# Reshaping a minibinder against an XpsR family regulator

The surface this binder covers is a patchwork of short helical stretches and loops, with greasy side chains lying among polar and charged ones. It belongs to an XpsR family transcriptional regulator from Cupriavidus. The binder, 73 residues long, meets it mainly with a four-stranded sheet.

Target sequence: MGKWLNHQRIARIMAAARAQALGIRLDDNDWKAYYRDELYAPDGAQFKLNLFPLPVMLDGLTPWSKVFRGQSELVPKDRYLDLCRHGGRFRFLRTLCAHWRPKVVVCIGYRQADDFVRAFGLEQVACEERQLQPADQVRTLQIYKRDGTTWILCPALAGSAGLTSDVQLNAFGELLGASLAPSDFDHHRAAACGQGRLPESLNALLAGSASGGLPGGGYPAQRHHHPDLRDARQHRSDFVPQAM

Starting binder: MLPVPPSLEKLARRIASEFLGDDDDEDDIDIDLYAFKNDDNDIFIGIFRSKSGDLYVLVINDDGIEIGPIFIA

This is the structural model for those sequences.
Amino acid sequence: MGKWLNHQRIARIMAAARAQALGIRLDDNDWKAYYRDELYAPDGAQFKLNLFPLPVMLDGLTPWSKVFRGQSELVPKDRYLDLCRHGGRFRFLRTLCAHWRPKVVVCIGYRQADDFVRAFGLEQVACEERQLQPADQVRTLQIYKRDGTTWILCPALAGSAGLTSDVQLNAFGELLGASLAPSDFDHHRAAACGQGRLPESLNALLAGSASGGLPGGGYPAQRHHHPDLRDARQHRSDFVPQAM
Amino acid sequence: MLPVPPSLEKLARRIASEFLGDDDDEDDIDIDLYAFKNDDNDIFIGIFRSKSGDLYVLVINDDGIEIGPIFIA
């Protein structure tokens, strides 16, 4: 249930952001439509990534070194983490933002805040703390602004200190949507790059710190049997032959 | 670790070949494929290199979701 909840929570945030940007009332079913039609669309308005793209949450029954035994640069796991931090991926993420100039980058999970700051080159940028409103419990955002891009570091989408309630998710989505326009939710042609295929215009970037946190980047997440959401994924398959 | 179906290997090779954009021999793409199962789905990971040596990962699950190729280094 928790792994499906993370995907549902992202869809709730993005549906609320869209409703805010469009100036319409958020409907109870808007997040389901967003999950079905938009969250995995290769030509959609947002791009999802992880700082560490390989599935680092392989349970204790499948050791990292056994899974990646054919790839000496990835073994042991600490070598893989160092490769991402210093071997190119974090530089690529910084270059990606410099090239595409997203309006908003959402960085999910405070446990990796130092990695987000390093990846996006925010070490010398002033941090603004803001409490999320309205909130049923206190949740703090860390906001960085540079060159027309806003980075928002937020709590994880799970756990007792996370963004987990409808009130919190809707409030966060409304905050994101206030910086967006209706056209930011248009579908765009995709272009190939070192992160796969991106929209030709990238207005929002969703960054996770590790596996299991984000759609498109949450691969080793355990699947739950939720028929409504599974059917939405199957209908997205119309784009699979063109997923390049 | 699960065995990788041949049809999935063909798909991964096609995705990698189209991403790299210059080779006409998708059967010659050197891609390492890994498969494992959790409670709810099979997850397949392809790791391959460009001619310049850049390392990429490709993820495909049994619901038809294709993620990547993703640059690692």

All structures and binding outcomes here come from computation, not measurement. Each mutant is compared with the parent, the best design up to that point, and every replacement is in the binder.

## Phe19 to Ala, Gly64 to Asp, Ala73 to Gly

Helical Phe19 rests on the target's Cys193, loop residue Gly64 grazes its Arg236, and terminal Ala73 sits against its Leu83. With these replacements, computed binding goes down. Asp64 forms a salt bridge with target Arg223, but Ala19 has no steady partner and Gly73 only skims Leu83. The lost nonpolar contact may outweigh the new charge pair.

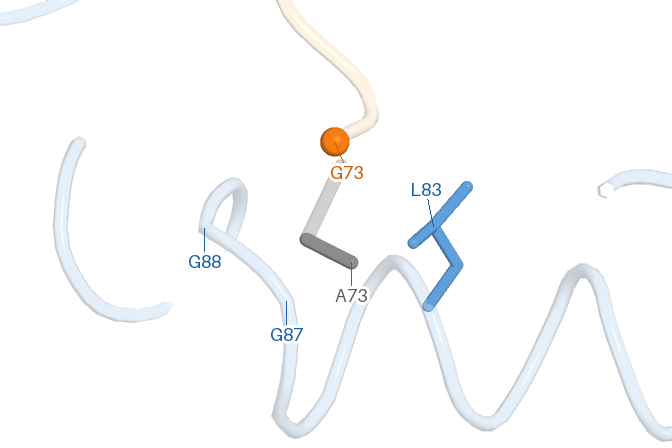
Ala73 to Gly beside target Leu83, Gly87 and Gly88, with old side chains gray, new ones orange and target residues blue. Dashes in these pictures mark polar contacts in a single prediction; a bond that most other predictions lack is treated as absent in the text.

## Asp32 to Asn, Ser52 to Asp, Ile67 to Asp

Asp32, on the first strand, hydrogen-bonds to the target's Gln71. In the loops, Ser52 has no regular contact and Ile67 leans on target Gly216 and Tyr219. The modelled interface improves, making this mutant the parent. Asn32 keeps its bond, while neither new aspartate holds a partner. The binder shifts, bringing its Tyr34 into a hydrogen bond with Gln71 and its Leu55 and Ile72 against target Glu73 and Pro53, respectively. That reseating may explain the gain.

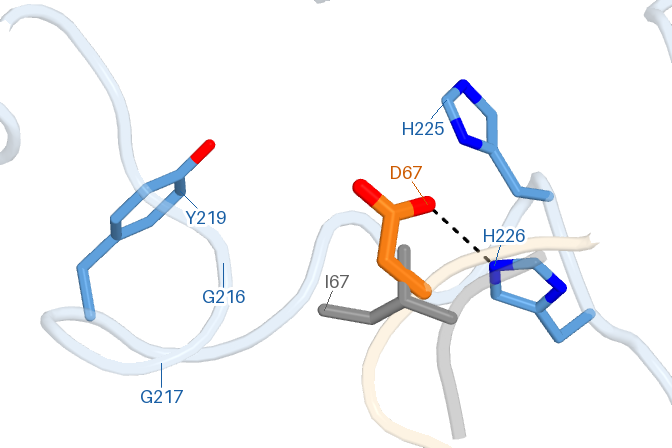
Ile67 to Asp near target Gly216, Gly217 and Tyr219.

## Asn32 to Asp, Ile43 to Ser, Asp62 to Leu

Asn32 bonds to target Gln71, Ile43 makes no lasting contact, and Asp62 brushes target Arg236. The combination is predicted to weaken binding. Asp32 still reaches Gln71, but the binder's Tyr34 loses its bond there and its Leu55 leaves target Glu73, undoing part of the previous gain.

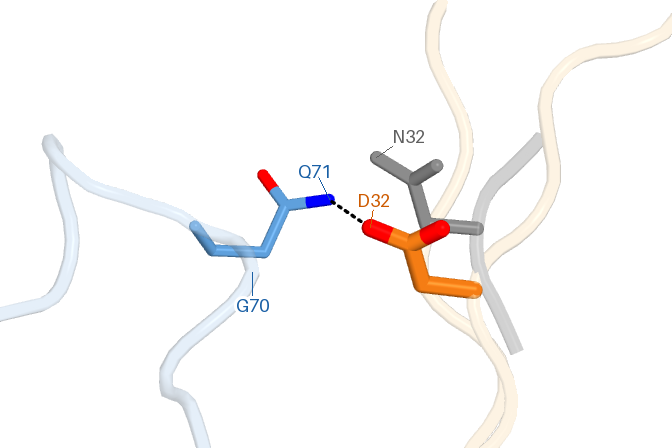
Asn32 to Asp beside target Gly70 and Gln71.

## Ile15 to Thr, Pro69 to Glu, Ala73 to Glu

Ile15 sits in the helix, off the interface. Pro69 grazes the target's Gln195 and Gly196, and Ala73 lies on its Leu83 and Gly87. Computed binding falls sharply, and no reliable pose emerges. A charge beside Leu83 or a disturbed binder fold could be responsible.

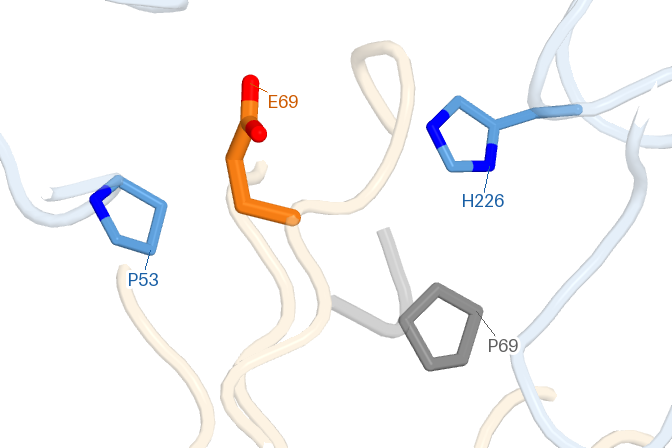
Pro69 to Glu, overlaid on the parent's pose, with target Pro53 and His226.

## Tyr34 to Glu, Tyr56 to Ser, Glu66 to Trp

First-strand Tyr34 packs against target Phe68 and hydrogen-bonds to Gln71. Tyr56 lightly touches the target around Gly194, and Glu66 around Tyr219. These replacements are predicted to be strongly deleterious, leaving the binder's placement uncertain. Losing the well-connected Tyr34 ring is the likeliest cause.

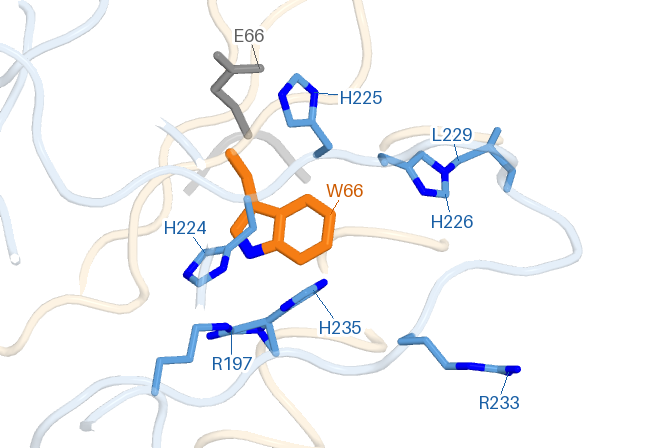
Glu66 to Trp near target Arg197, His224 and His226.

## Met1 to Pro, Asp63 to Glu

Met1 lies on the target's Val67, and loop residue Asp63 skims its Arg233. The pair is predicted to be neutral, so the parent stays. Both new residues make only glancing contacts, suggesting that neither position bears much load.

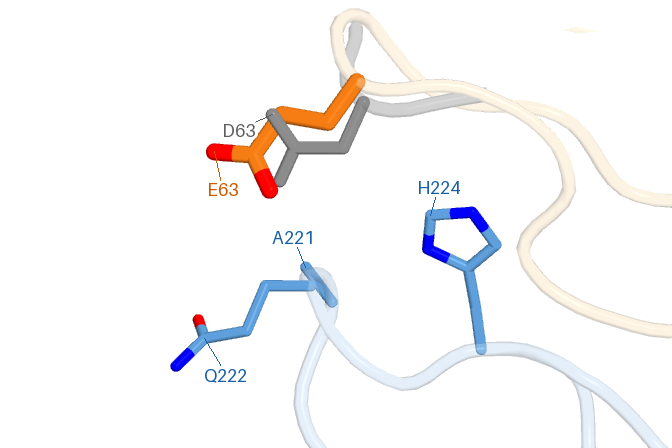
Asp63 to Glu near target Ala221, Gln222 and His224, with the parent overlaid on the mutant's pose.

## Phe36 to Tyr, Ile72 to Leu

Phe36, on the first strand, covers target Leu58 and Val67. Ile72, on the fourth, contacts target Pro53 and Leu83 and pairs its backbone with Arg89. This mutant is expected to enhance affinity and becomes the parent. Tyr36 now spans Pro55 and Val67, while Leu72 keeps the old contacts and adds target Tyr80. Both preserve their hydrophobic bulk and probably fit a little more snugly, though their contributions cannot be separated.

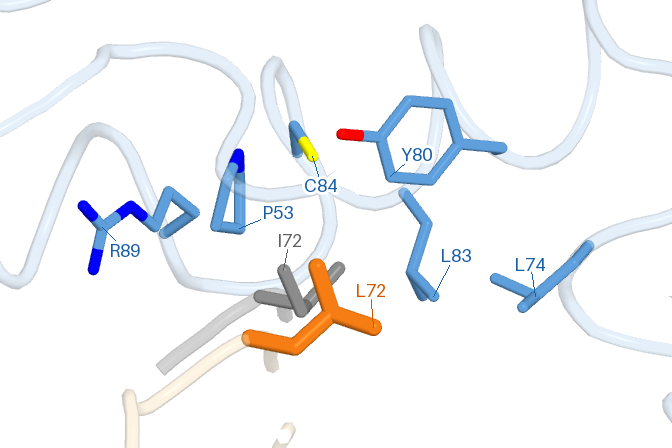
Ile72 to Leu among target Pro53, Tyr80, Leu83 and Arg89.

## Asn32 to Thr, Tyr34 to Asp, Val57 to Ile

Asn32 bonds to target Gln71, Tyr34 packs and hydrogen-bonds along the target from Val67 to Gln71, and third-strand Val57 touches its Leu54. The modelled interface deteriorates badly. Thr32 keeps its bond and Ile57 adds target Pro53, but Asp34 scarcely reaches Val67. As with glutamate, an acid seems a poor substitute for this ring.

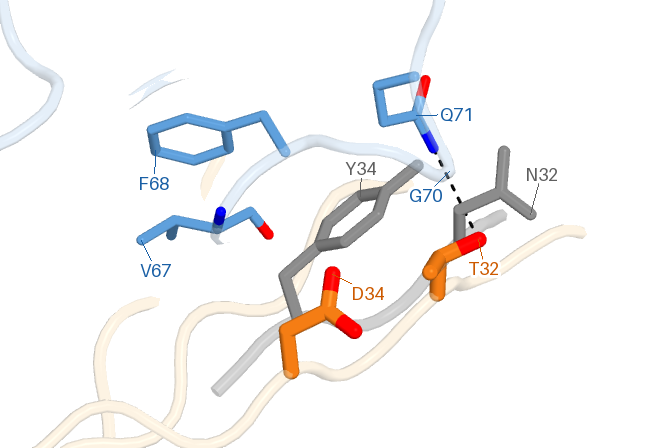
Tyr34 to Asp and Asn32 to Thr beside target Val67, Phe68 and Gln71.

## Asn41 to Asp, Phe71 to Ala

Asn41 has no steady partner. Fourth-strand Phe71 nestles against the target's Gly88, Arg89 and Phe92, with a backbone hydrogen bond to Arg89. A large drop in affinity is expected. Asp41 grazes target Lys3, while Ala71 loses both Phe92 and the hydrogen bond, presumably because a methyl group cannot fill the ring's space.

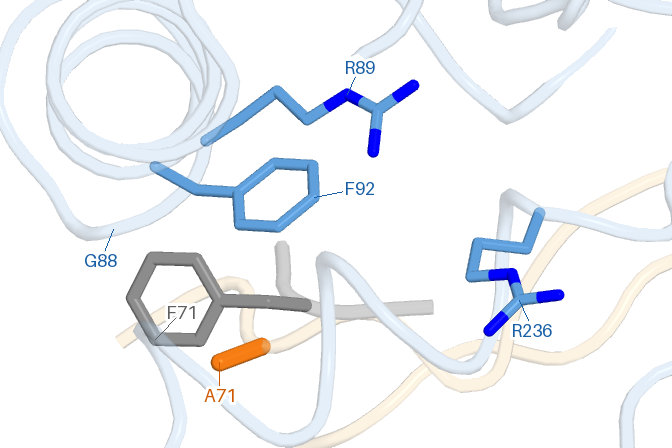
Phe71 to Ala beside target Gly88, Arg89 and Phe92.

## Asn38 to Glu, Ser50 to Asp, Val59 to Ile

None of these strand residues consistently touches the target. Computed binding is essentially unchanged, and the parent is retained. The new acids find no partners, and Ile59 merely brushes target Pro53 and Pro55.

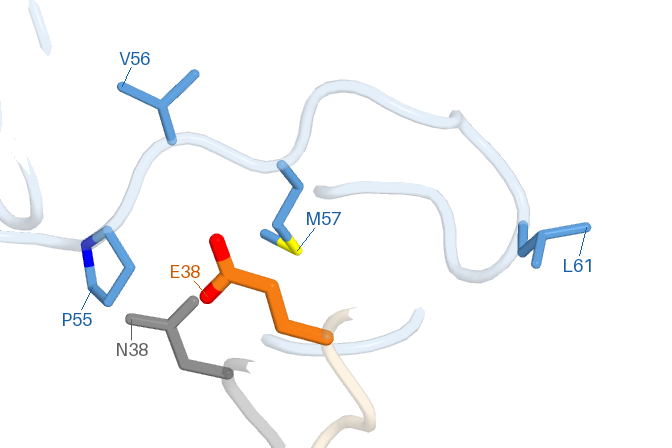
Asn38 to Glu near target Pro55, Val56 and Met57.

## Tyr36 to Arg, Ile47 to Val, Ile65 to Val

Tyr36 covers target Pro55 and Val67, second-strand Ile47 rests on target Gln71, and Ile65 grazes its His224. Together the replacements are predicted to be deleterious. Arg36 hydrogen-bonds to the backbone of target Met57 and Thr62 but leaves Pro55, and Val47 still touches Gln71. The new polar contacts may not repay the loss of a ring against proline.

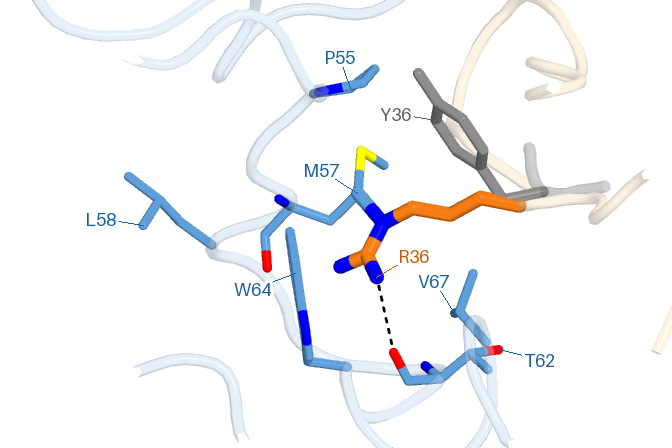
Tyr36 to Arg among target Pro55, Met57, Thr62 and Val67.

## Asp54 to Asn, Tyr56 to Phe, Phe71 to Leu

On the third strand, Asp54 has no partner and Tyr56 skims target Arg236. Phe71 occupies its site at target Gly88, Arg89 and Phe92. The modelled interface deteriorates. Leu71 retains Phe92 and its hydrogen bond but no longer packs on Gly88 or Arg89, and the binder's Leu72 loses its backbone pairing. Hydrophobicity alone appears insufficient here.

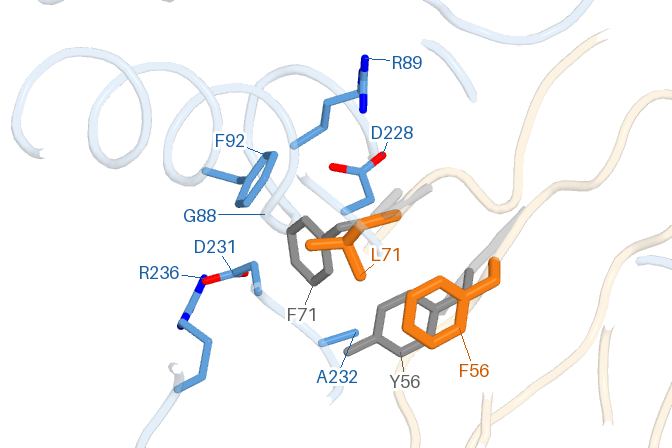
Phe71 to Leu and Tyr56 to Phe, with target Arg89, Phe92 and Arg236.

## Arg49 to Asn, Asn61 to Val, Leu72 to Gln

Second-strand Arg49 forms a salt bridge with target Glu73, Asn61 has no lasting contact, and Leu72 sits among target Pro53, Tyr80 and Leu83. This set is predicted to weaken binding greatly, and no dependable complex results. Either removing the charge pair or putting an amide in a greasy pocket could account for it.

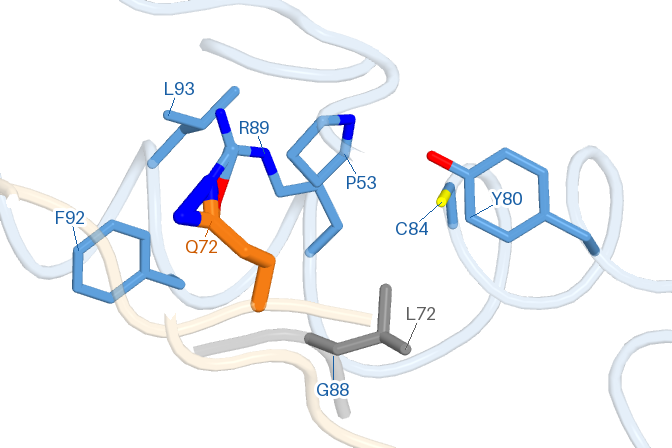
Leu72 to Gln near target Pro53, Tyr80 and Arg89.

## Ala35 to His, Ile45 to Lys

Ala35 just reaches target Val67, while second-strand Ile45 lies against target Pro55 and Phe68. Computed binding goes down steeply. His35 holds no contact, and Lys45 keeps Pro55 but loses Phe68. A charged side chain probably suits this nonpolar patch poorly.

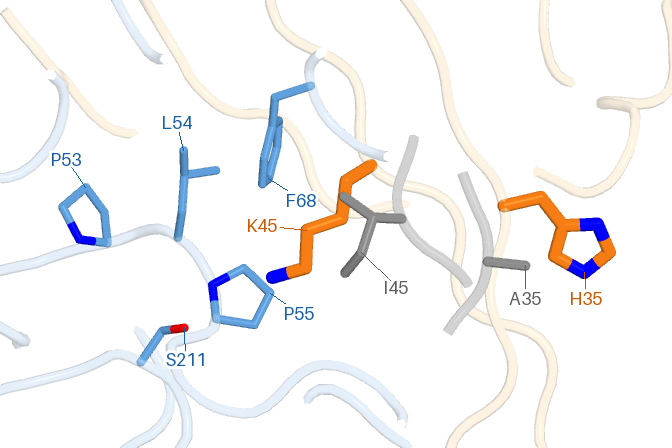
Ile45 to Lys and Ala35 to His, with target Leu54, Pro55 and Phe68.

## Leu20 to Ile, Tyr36 to Asp

Helical Leu20 makes no steady contact, and Tyr36 spans target Pro55 and Val67. The mutant is expected to reduce affinity. Asp36 touches target Met57 and Val67 but, like arginine, gives up Pro55. With both charges faring poorly, the ring looks like the useful feature.

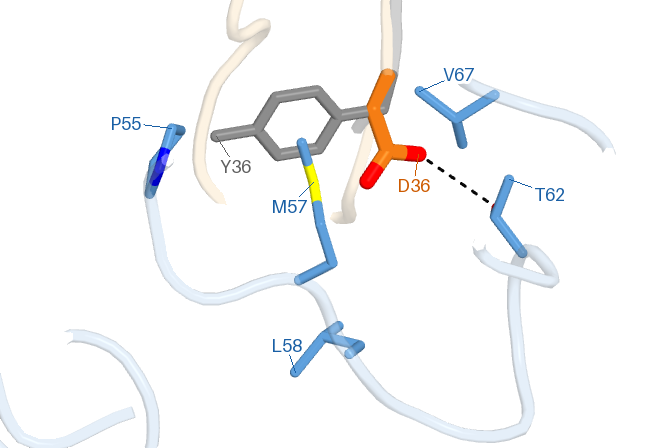
Tyr36 to Asp near target Pro55, Met57 and Val67.

## Met1 to Trp, Ile47 to His

Met1 contacts the target's Val67, and Ile47 its Gln71. The prediction is strongly deleterious, with no trustworthy pose. Since position 1 tolerates proline, suspicion falls on the polar histidine within the sheet's binding face, although tryptophan's bulk could also interfere.

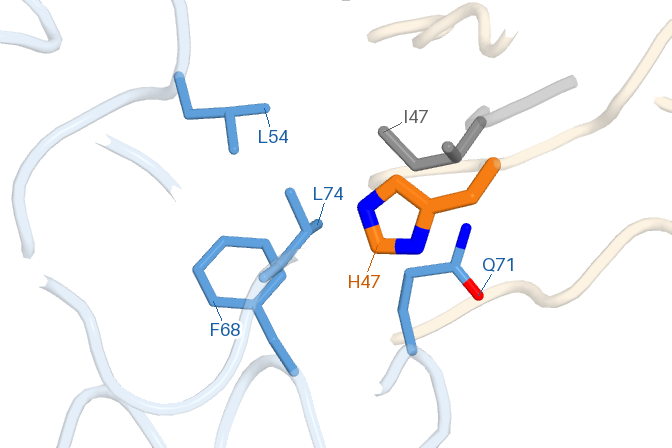
Ile47 to His among target Leu54, Phe68, Gln71 and Leu74.

## Leu8 to Ile, Ser50 to Asp, Ile70 to Ser

Helical Leu8 and strand residue Ser50 have no regular partners, while fourth-strand Ile70 leans on target Pro53. These replacements are predicted to strengthen binding, and the mutant becomes the parent. Ser70 only grazes target Pro53 and Arg89, but the binder's Val57 settles onto Pro53 and its Val59 onto Pro55. The smaller side chain may let the sheet sit closer, though no mutant tests it alone.

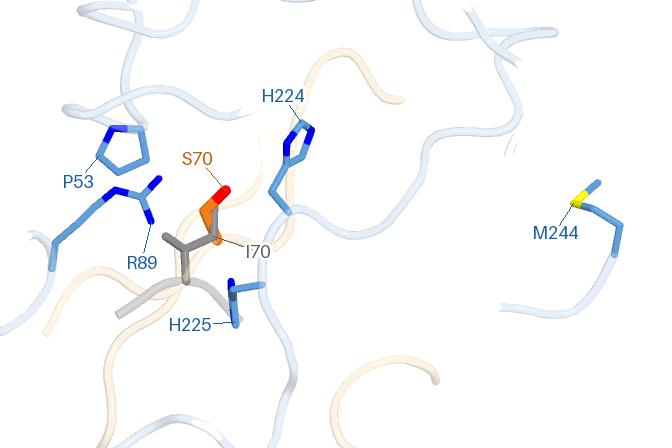
Ile70 to Ser beside target Pro53 and Arg89.

## Ile65 to Val, Phe71 to Met

Ile65 now lacks a steady partner, and Phe71 still rests on target Gly88, Arg89 and Phe92. Computed binding declines. Val65 skims target Ala221 and His224. Met71 keeps Phe92 and the backbone bond but, like leucine, stops packing on Gly88 and Arg89, which a flat ring seems better shaped to cover.

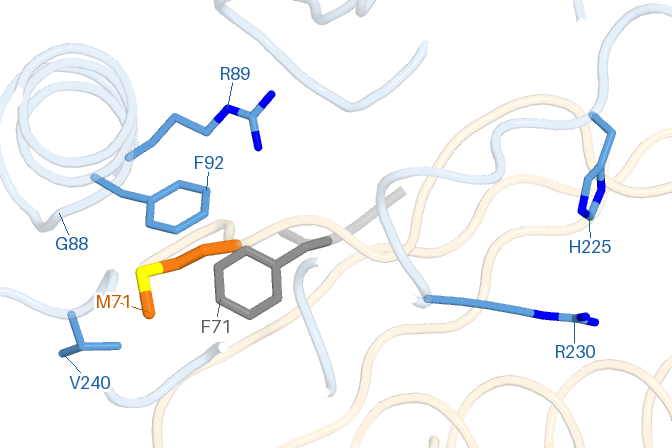
Phe71 to Met beside target Gly88, Arg89 and Phe92.

## What this target wants from a binder

The best design carries Leu8 to Ile, Asp32 to Asn, Phe36 to Tyr, Ser50 to Asp, Ser52 to Asp, Ile67 to Asp, Ile70 to Ser and Ile72 to Leu. Its modelled interface is confident and far better than the starting one.

Final binder: MLPVPPSIEKLARRIASEFLGDDDDEDDIDINLYAYKNDDNDIFIGIFRDKDGDLYVLVINDDGIEDGPSFLA

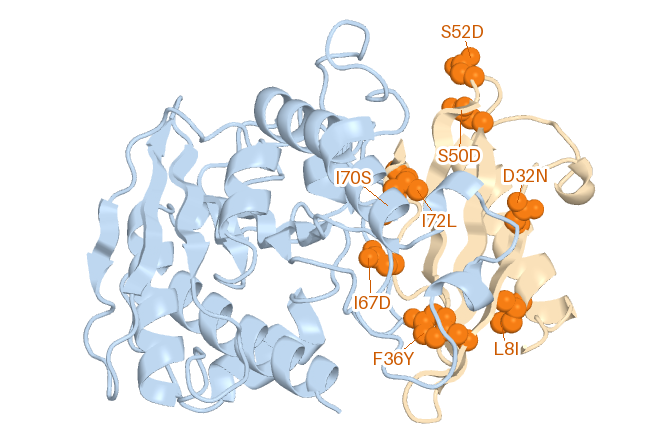
The final complex, with the target pale blue, the binder pale orange and side chains that differ from the start as orange spheres.

The predictions favor aromatic rings at three binder positions: Tyr34 against target Val67, Phe68 and Gln71, Tyr36 over Pro55 and Val67, and Phe71 against Gly88, Arg89 and Phe92. Between them, the binder's aliphatic Ile45, Ile47, Val57 and Val59 cover the target from Pro53 to Pro55 and around Phe68 and Leu74. Its Leu72 fits among target Pro53, Tyr80 and Leu83 while pairing backbones with Arg89, and a small serine is accepted at binder position 70.

Polar contacts complete the modelled interface. Binder Asn32 bonds to target Gln71, Arg49 pairs with target Glu73, Glu66 with target Lys3, and Asp67 bonds to target Asn50 and Ser211.

Although the replacements come in groups, which blurs individual effects, the predictions argue against charges at binder positions 34, 36 and 45, polar side chains at 47 and 72, and giving up the ring at 71. Extra salt bridges or hydrogen bonds do not appear to compensate for lost hydrophobic packing.